A binder for this site on the lichenan-specific phosphotransferase enzyme IIA component from Bacillota had to cover a helical surface where exposed aromatic and aliphatic side chains lie among many carboxylates. Nonpolar groups gain from being buried, whereas charged ones need water or a polar partner, and here both demands had to be met side by side.

Target sequence: MNESSYDIAFELIANAGDSKSESLMAIEAAREFNFEEANSHLEIATEKLSEAHKIQSSLIQNEARGNKVDVNIILVHAQDHLSGAILMKDQADEFIKLYEIINKLIKGEV

Starting minibinder, 66 residues: MTIGERARLQKELNRLGIEIMANGVSGREIFSAIDFDPETDEELERSVARARAMLPEARREKRARQ

In silico complex, binder last:
Amino acid sequence: MNESSYDIAFELIANAGDSKSESLMAIEAAREFNFEEANSHLEIATEKLSEAHKIQSSLIQNEARGNKVDVNIILVHAQDHLSGAILMKDQADEFIKLYEIINKLIKGEV
Amino acid sequence: MTIGERARLQKELNRLGIEIMANGVSGREIFSAIDFDPETDEELERSVARARAMLPEARREKRARQ
């Protein structure tokens, strides 16, 4: 019976996926030099990633207490989403910095 | 689609999936019926359409069980 692991995997995928989407929206906003909007999306990305990390931490703590869930391919796939969300958020941070520099160059402020 | 448009649609798909589960559809059934990792824009649109259709059905079935 693997029904709970599918439910947990979906929750991980949804929260990590929301974080990835918010990071992409942050990059899009920064590309248009809308830095207030970009930073707002990045805050939401951070919050969704934190939610996904809490789910993951709960799984680890429960396993350590002897209450493990069955591992299946969907739960393993959920880890890929979590890793992708972490990477995308880190890249969004760097893209915002890059677009800030480009904006200053275009406006002659450097 | 632009990156932002695709991202917004992916968020909608994820929200629909959560709501379908809240109406009694198991995660196993959802992953069997809907592709949450669509590769193309067209596949994403099809997944969203399927989720949008599935949610009212899940709500009706939940009410019928009460």

Nothing was measured in a lab: all structures were computed, and each effect was judged from a prediction model's interface score.

In the starting model, the binder's first helix ran from target L24, M25 and E28 past S21 and D18 to F10. Its second helix and the following loop met target Y6, F10, I13, I74 and two histidines. Each design was compared with the parent, meaning the best design up to that point, and all replacements were in the binder.

Design 1 changed K to V at position 11 and ranked level with the parent, which was kept. In the first helix, lysine had lain against target D18, E22 and M25 and formed a salt bridge with E22. Valine reached only D18, and the backbone hydrogen bond from binder A7 to target S21 also disappeared. The salt bridge seemed dispensable, perhaps because water competes well for exposed charges.

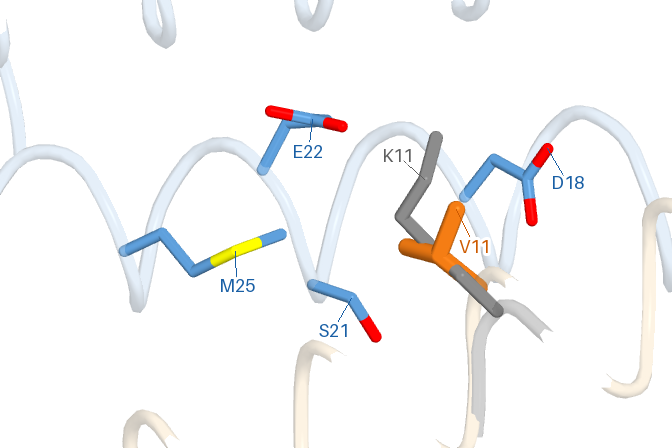
K to V at binder position 11 near target D18, S21, E22 and M25, with the old side chain gray, the new one orange and target residues blue. In every panel, a dashed line is a polar contact in that particular model; the text follows the consensus of the predictions, so the two can differ.

Design 2 combined R to M at position 8 with F to Y at position 31, and was inferior by the score. Binder R8 had paired with target E28 and rested on M25, while F31, in the second helix, had sat against target F10, I13 and I74. The variant could not be placed reliably. Losing a charge pair or bringing a hydroxyl into a nonpolar patch could each have been responsible.

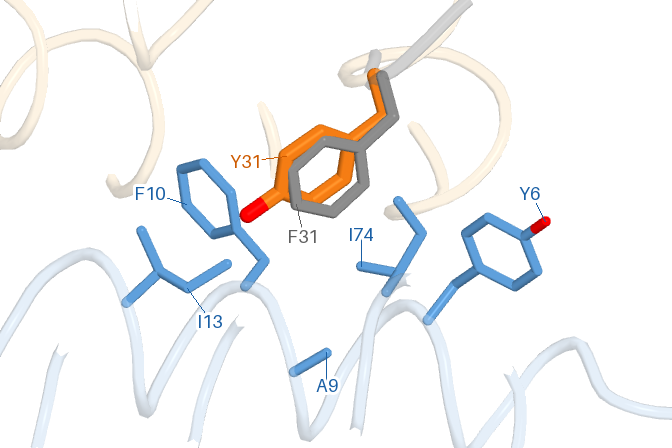
F to Y at position 31, with target Y6, A9, F10, I13 and I74.

Replacing Q with T at position 10 and K with A at position 11 was predicted to be tolerated, without gain, so the parent stayed. Threonine, like glutamine, only grazed target S21. Alanine gave up the lysine's packing and salt bridge, while binder M21 picked up a contact with target E11. As with valine, a long cation at position 11 appeared optional.

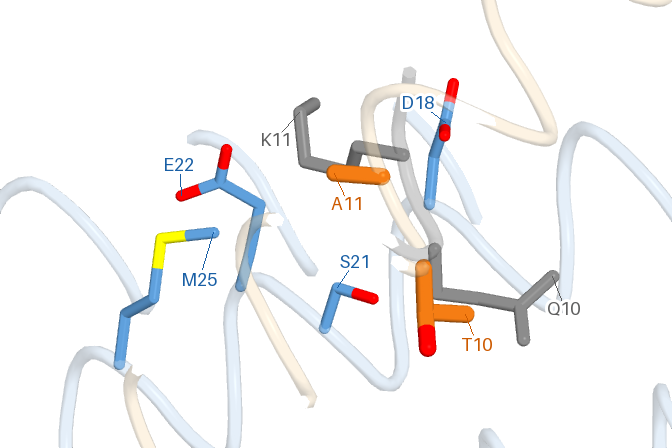
K to A at position 11 and Q to T at position 10, with target D18, S21, E22 and M25.

R to N at position 28, on its own, was predicted to destabilize the complex. This second-helix arginine had lain against target E3 and Y6. The model was uncertain of the variant's position, but asparagine is short and neutral, and probably could neither cover the tyrosine nor complement the acid.

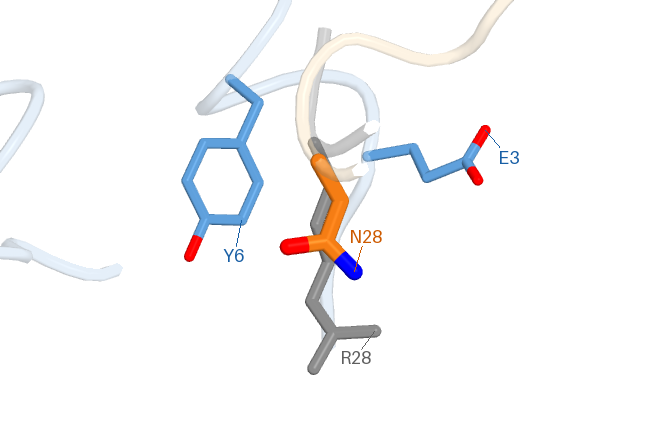
R to N at position 28, with target E3 and Y6.

Design 5 carried E to K at position 5 and G to Y at position 17, and ranked lower. Both first-helix residues had been marginal, with binder E5 brushing target E28 and G17 brushing target F10. No dependable complex emerged. A tyrosine may have crowded the space that glycine left beside F10, though the charge reversal was not tested separately.

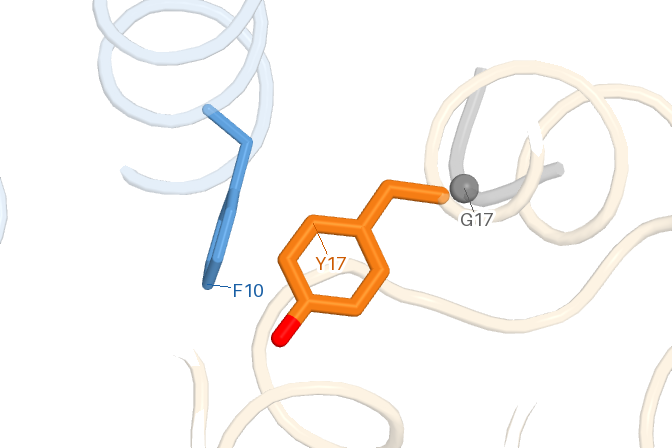
G to Y at position 17, with target F10.

K to Y at position 11 together with F to H at position 31 was predicted to be severely damaging, and the binder's placement became uncertain. Since position 11 had accepted smaller residues, loss of the lysine was an unlikely explanation. Tyrosine may have been too bulky there, or histidine too polar for target F10, I13 and I74.

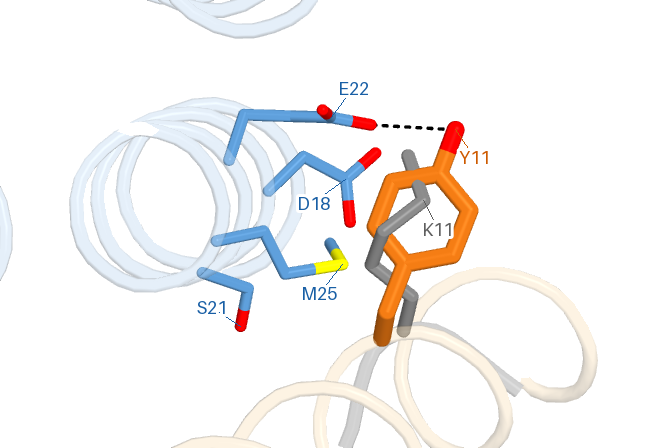
K to Y at position 11, with target D18, S21, E22 and M25.

Design 7, with A to V at position 7 and F to W at position 31, ranked worse. In the first helix, binder A7 had nestled against target S21 and L24, its backbone hydrogen-bonded to S21. Both replacements added bulk at existing contacts, so crowding was plausible, but there was no trustworthy model to show where.

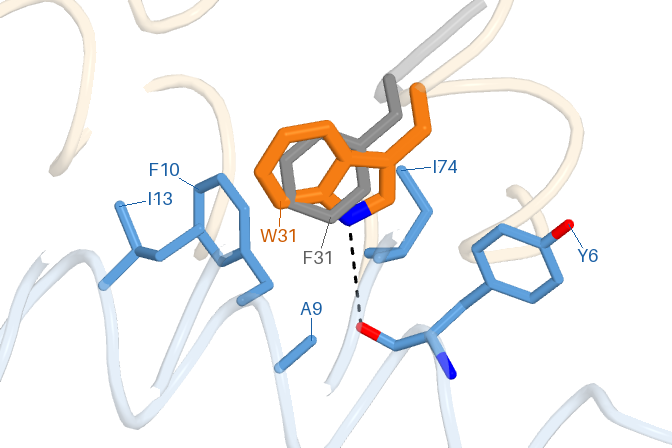
F to W at position 31, with target Y6, A9, F10, I13 and I74.

A to G at position 7 alone was inferior to the parent by the score, again without a well-defined complex. Glycine removed the methyl group that had met target S21 and L24, and it also favors helices less than alanine does. Either effect could have loosened this close approach.

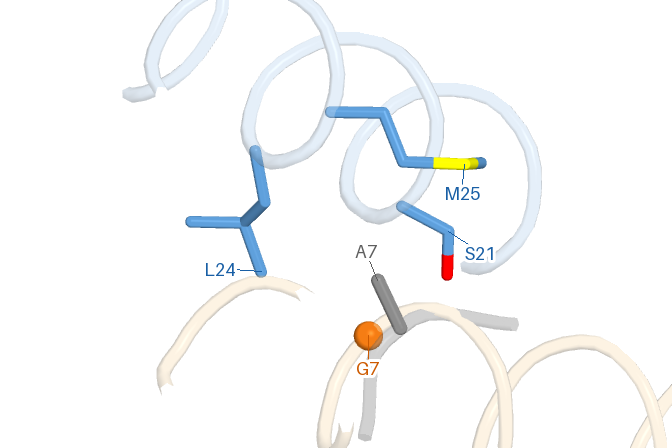
A to G at position 7, with target S21, L24 and M25.

Design 9 paired F to L at position 31 with F to Y at position 36 and was predicted to stabilize the complex, so it became the parent. Leucine kept the contact with target F10 but gave up I13 and I74. In the loop after the second helix, tyrosine retained F10 and added I13. The two side chains may have shared the nonpolar patch more comfortably, although neither could be credited alone.

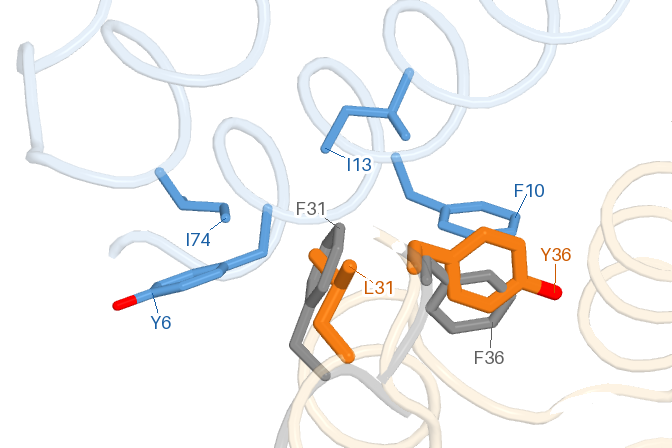
F to L at position 31 and F to Y at position 36, with target Y6, F10, I13 and I74.

R to Y at position 8 ranked below this new parent. Tyrosine still rested on target M25 but could not form the salt bridge to E28. Binder G4 gained a backbone hydrogen bond to E28 and binder A7 a contact with M25, evidently without compensating. Together with the earlier methionine design, this suggested that the positive charge mattered here.

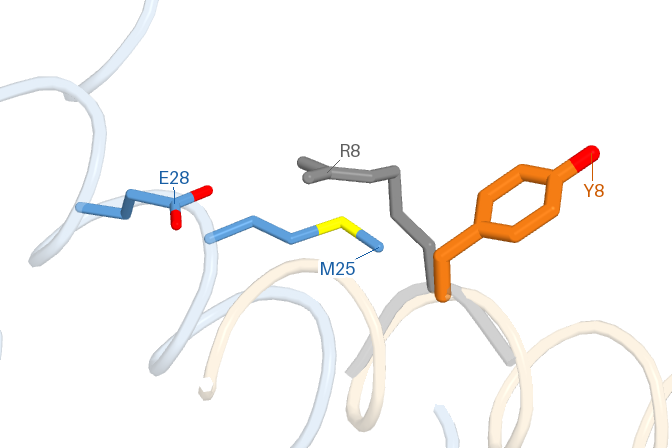
R to Y at position 8, with target M25 and E28.

Changing D to Y at position 37 was predicted to be damaging. The loop aspartate had hydrogen-bonded to target H77 and H81, whereas tyrosine lay against both without those bonds. The histidines apparently suited a compact polar partner better than an aromatic cover.

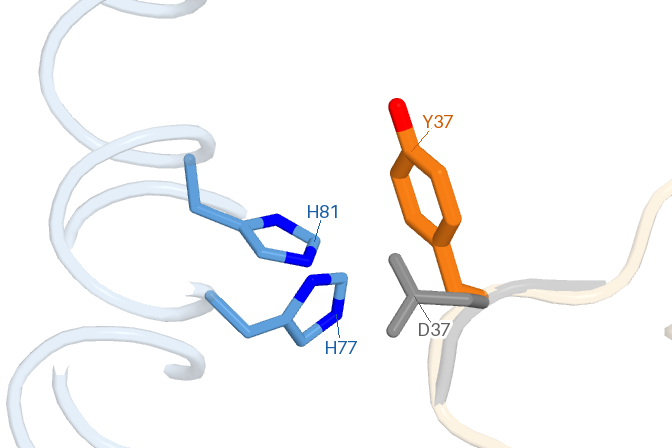
D to Y at position 37, with target H77 and H81.

Design 12 introduced T to Y at position 2 and S to R at position 26, and ranked far lower. Binder T2, near the N-terminus, had scarcely met target E28, while S26, in the loop before the second helix, had hydrogen-bonded to target E3. The variant had no reliable docking position. Arginine might seem a natural partner for E3, but it may have fitted poorly in this turn, and the tyrosine could also have contributed.

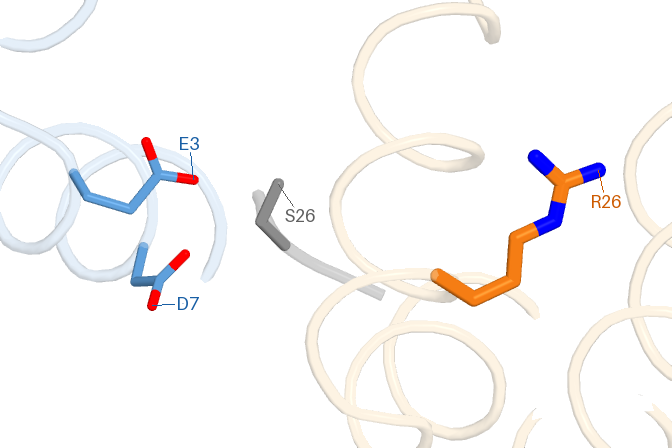
S to R at position 26, laid onto the parent's pose, with target E3 and D7.

M to Q at position 21 left the ranking essentially unchanged and was not carried forward. Near the end of the first helix, methionine had touched target D7, F10 and E11. Glutamine kept only F10, while binder R28 gained contact with target E3. A polar side chain of similar length seemed adequate at this border between nonpolar and acidic surface.

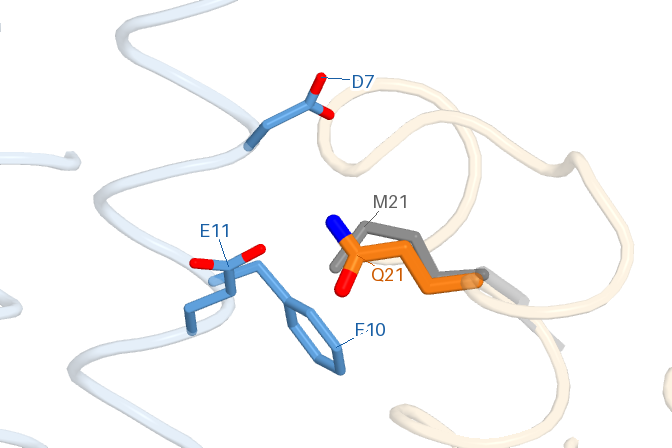
M to Q at position 21, with target D7, F10 and E11.

E to N at position 5 plus A to L at position 7 was predicted to destabilize the complex greatly, and the model settled on no convincing arrangement. Binder E5 had hardly engaged the target, making leucine in the close space by target S21 and L24 the likelier cause, though that remained an inference.

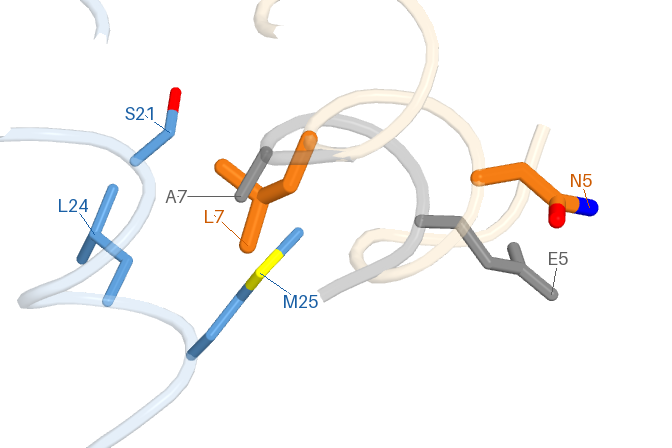
A to L at position 7 and E to N at position 5, with target S21, L24 and M25.

Design 15 joined A to R at position 7 with I to M at position 18 and was far inferior by the score. Binder I18, in the first helix, had contacted target F10 and A14. With no reliable structure, the two effects could not be separated, but every design that enlarged position 7 had ranked lower, consistent with limited room there.

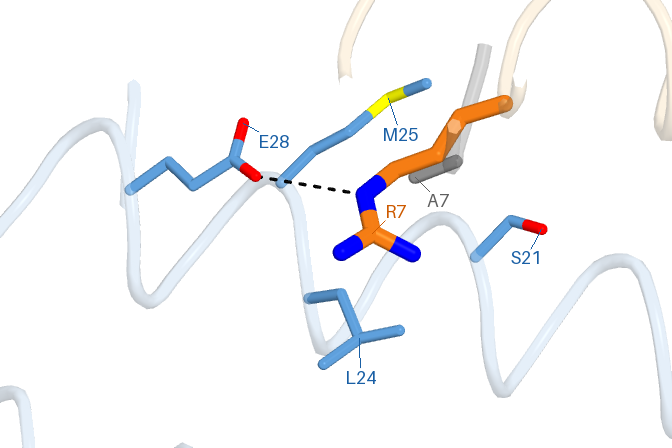
A to R at position 7, with target S21, L24, M25 and E28.

Q to N at position 10 with Y back to F at position 36 was predicted to be advantageous, and this design became the parent. Asparagine still only skimmed target S21. Phenylalanine kept target F10 but lost I13, and binder N14 lost its hydrogen bond to target D18. These contacts did not explain the gain, but Y36 was evidently not required alongside L31.

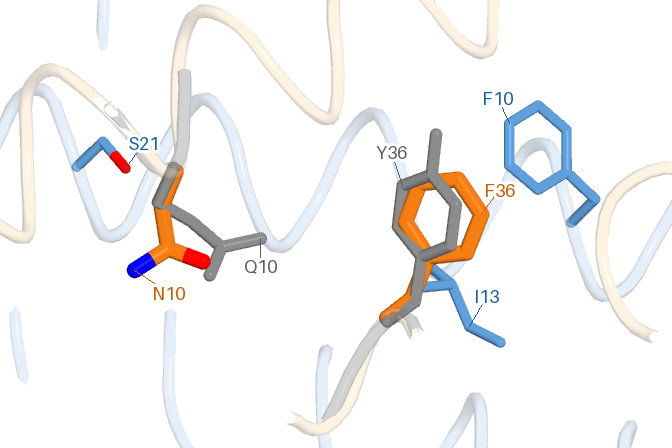
Y to F at position 36 and Q to N at position 10, with target F10, I13 and S21.

With I to E at position 30, the design ranked much worse. This second-helix isoleucine had leaned on target F10. The variant's placement was unresolved, but a carboxylate would probably be costly to bury against that ring, particularly on an already acidic surface.

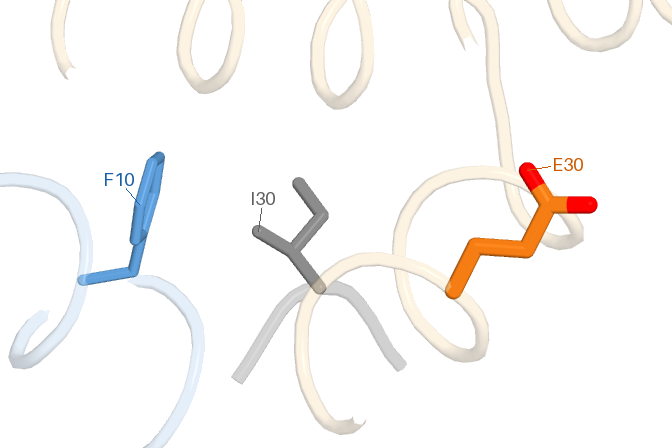
I to E at position 30, laid onto the parent's pose, with target F10.

I to R at position 18 was superior by the score and was kept. In the parent, isoleucine had contacted only target A14. Arginine lay along F10 and A14, hydrogen-bonded to N15 and formed a salt bridge with D18, although it also came near the target's positive K48. Binder N14 regained its hydrogen bond to target D18 but lost contact with target G17, and binder K11 added one with target S21. Arginine likely suited this spot because its hydrocarbon stem could cover nonpolar surface while its tip reached polar partners.

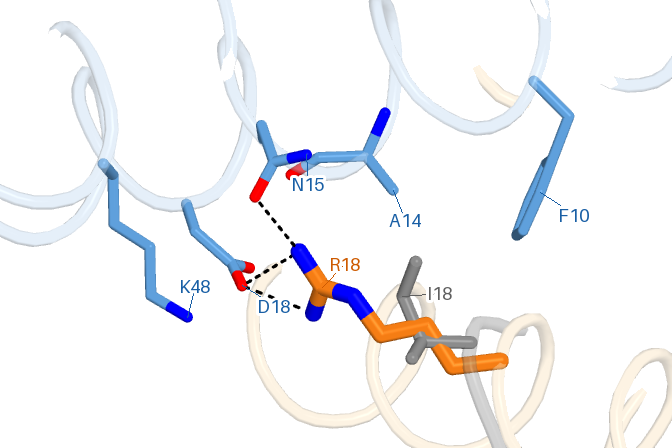
I to R at position 18, with target F10, A14, N15, D18 and K48.

That design was the best overall, ranking far above the start with a confidently predicted interface. It retained Q to N at position 10, I to R at position 18 and F to L at position 31.

Final sequence: MTIGERARLNKELNRLGREIMANGVSGREILSAIDFDPETDEELERSVARARAMLPEARREKRARQ

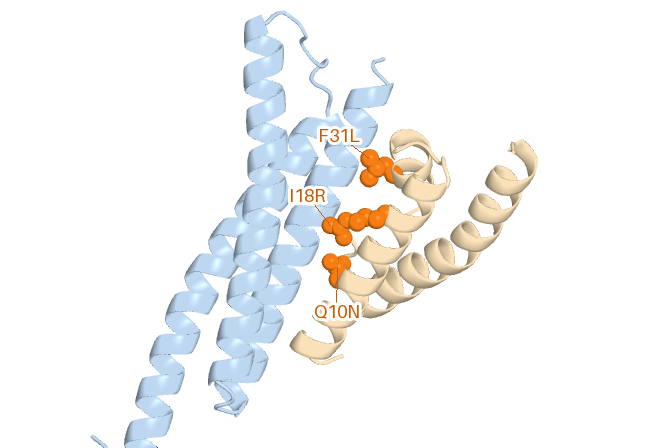
The whole final complex, with the target pale blue, the binder pale orange and side chains that differ from the start as orange spheres.

Overall, the predictions favored a nonpolar cluster around target F10, supplied by binder I30, L31 and F36, with arginines at binder positions 8, 18 and 28 facing target E28, D18 and the E3/Y6 pair. They preferred alanine at position 7 against target S21 and L24, and aspartate over tyrosine at position 37 by the target histidines. Positions 11 and 21 were more forgiving, accepting valine or alanine and glutamine respectively.

The predictions argued against an acid at position 30, glycine at position 7, and neutral residues in place of R8 or R28. On the weaker evidence of paired replacements, they also disfavored larger residues at position 7 and tyrosine, histidine or tryptophan at position 31.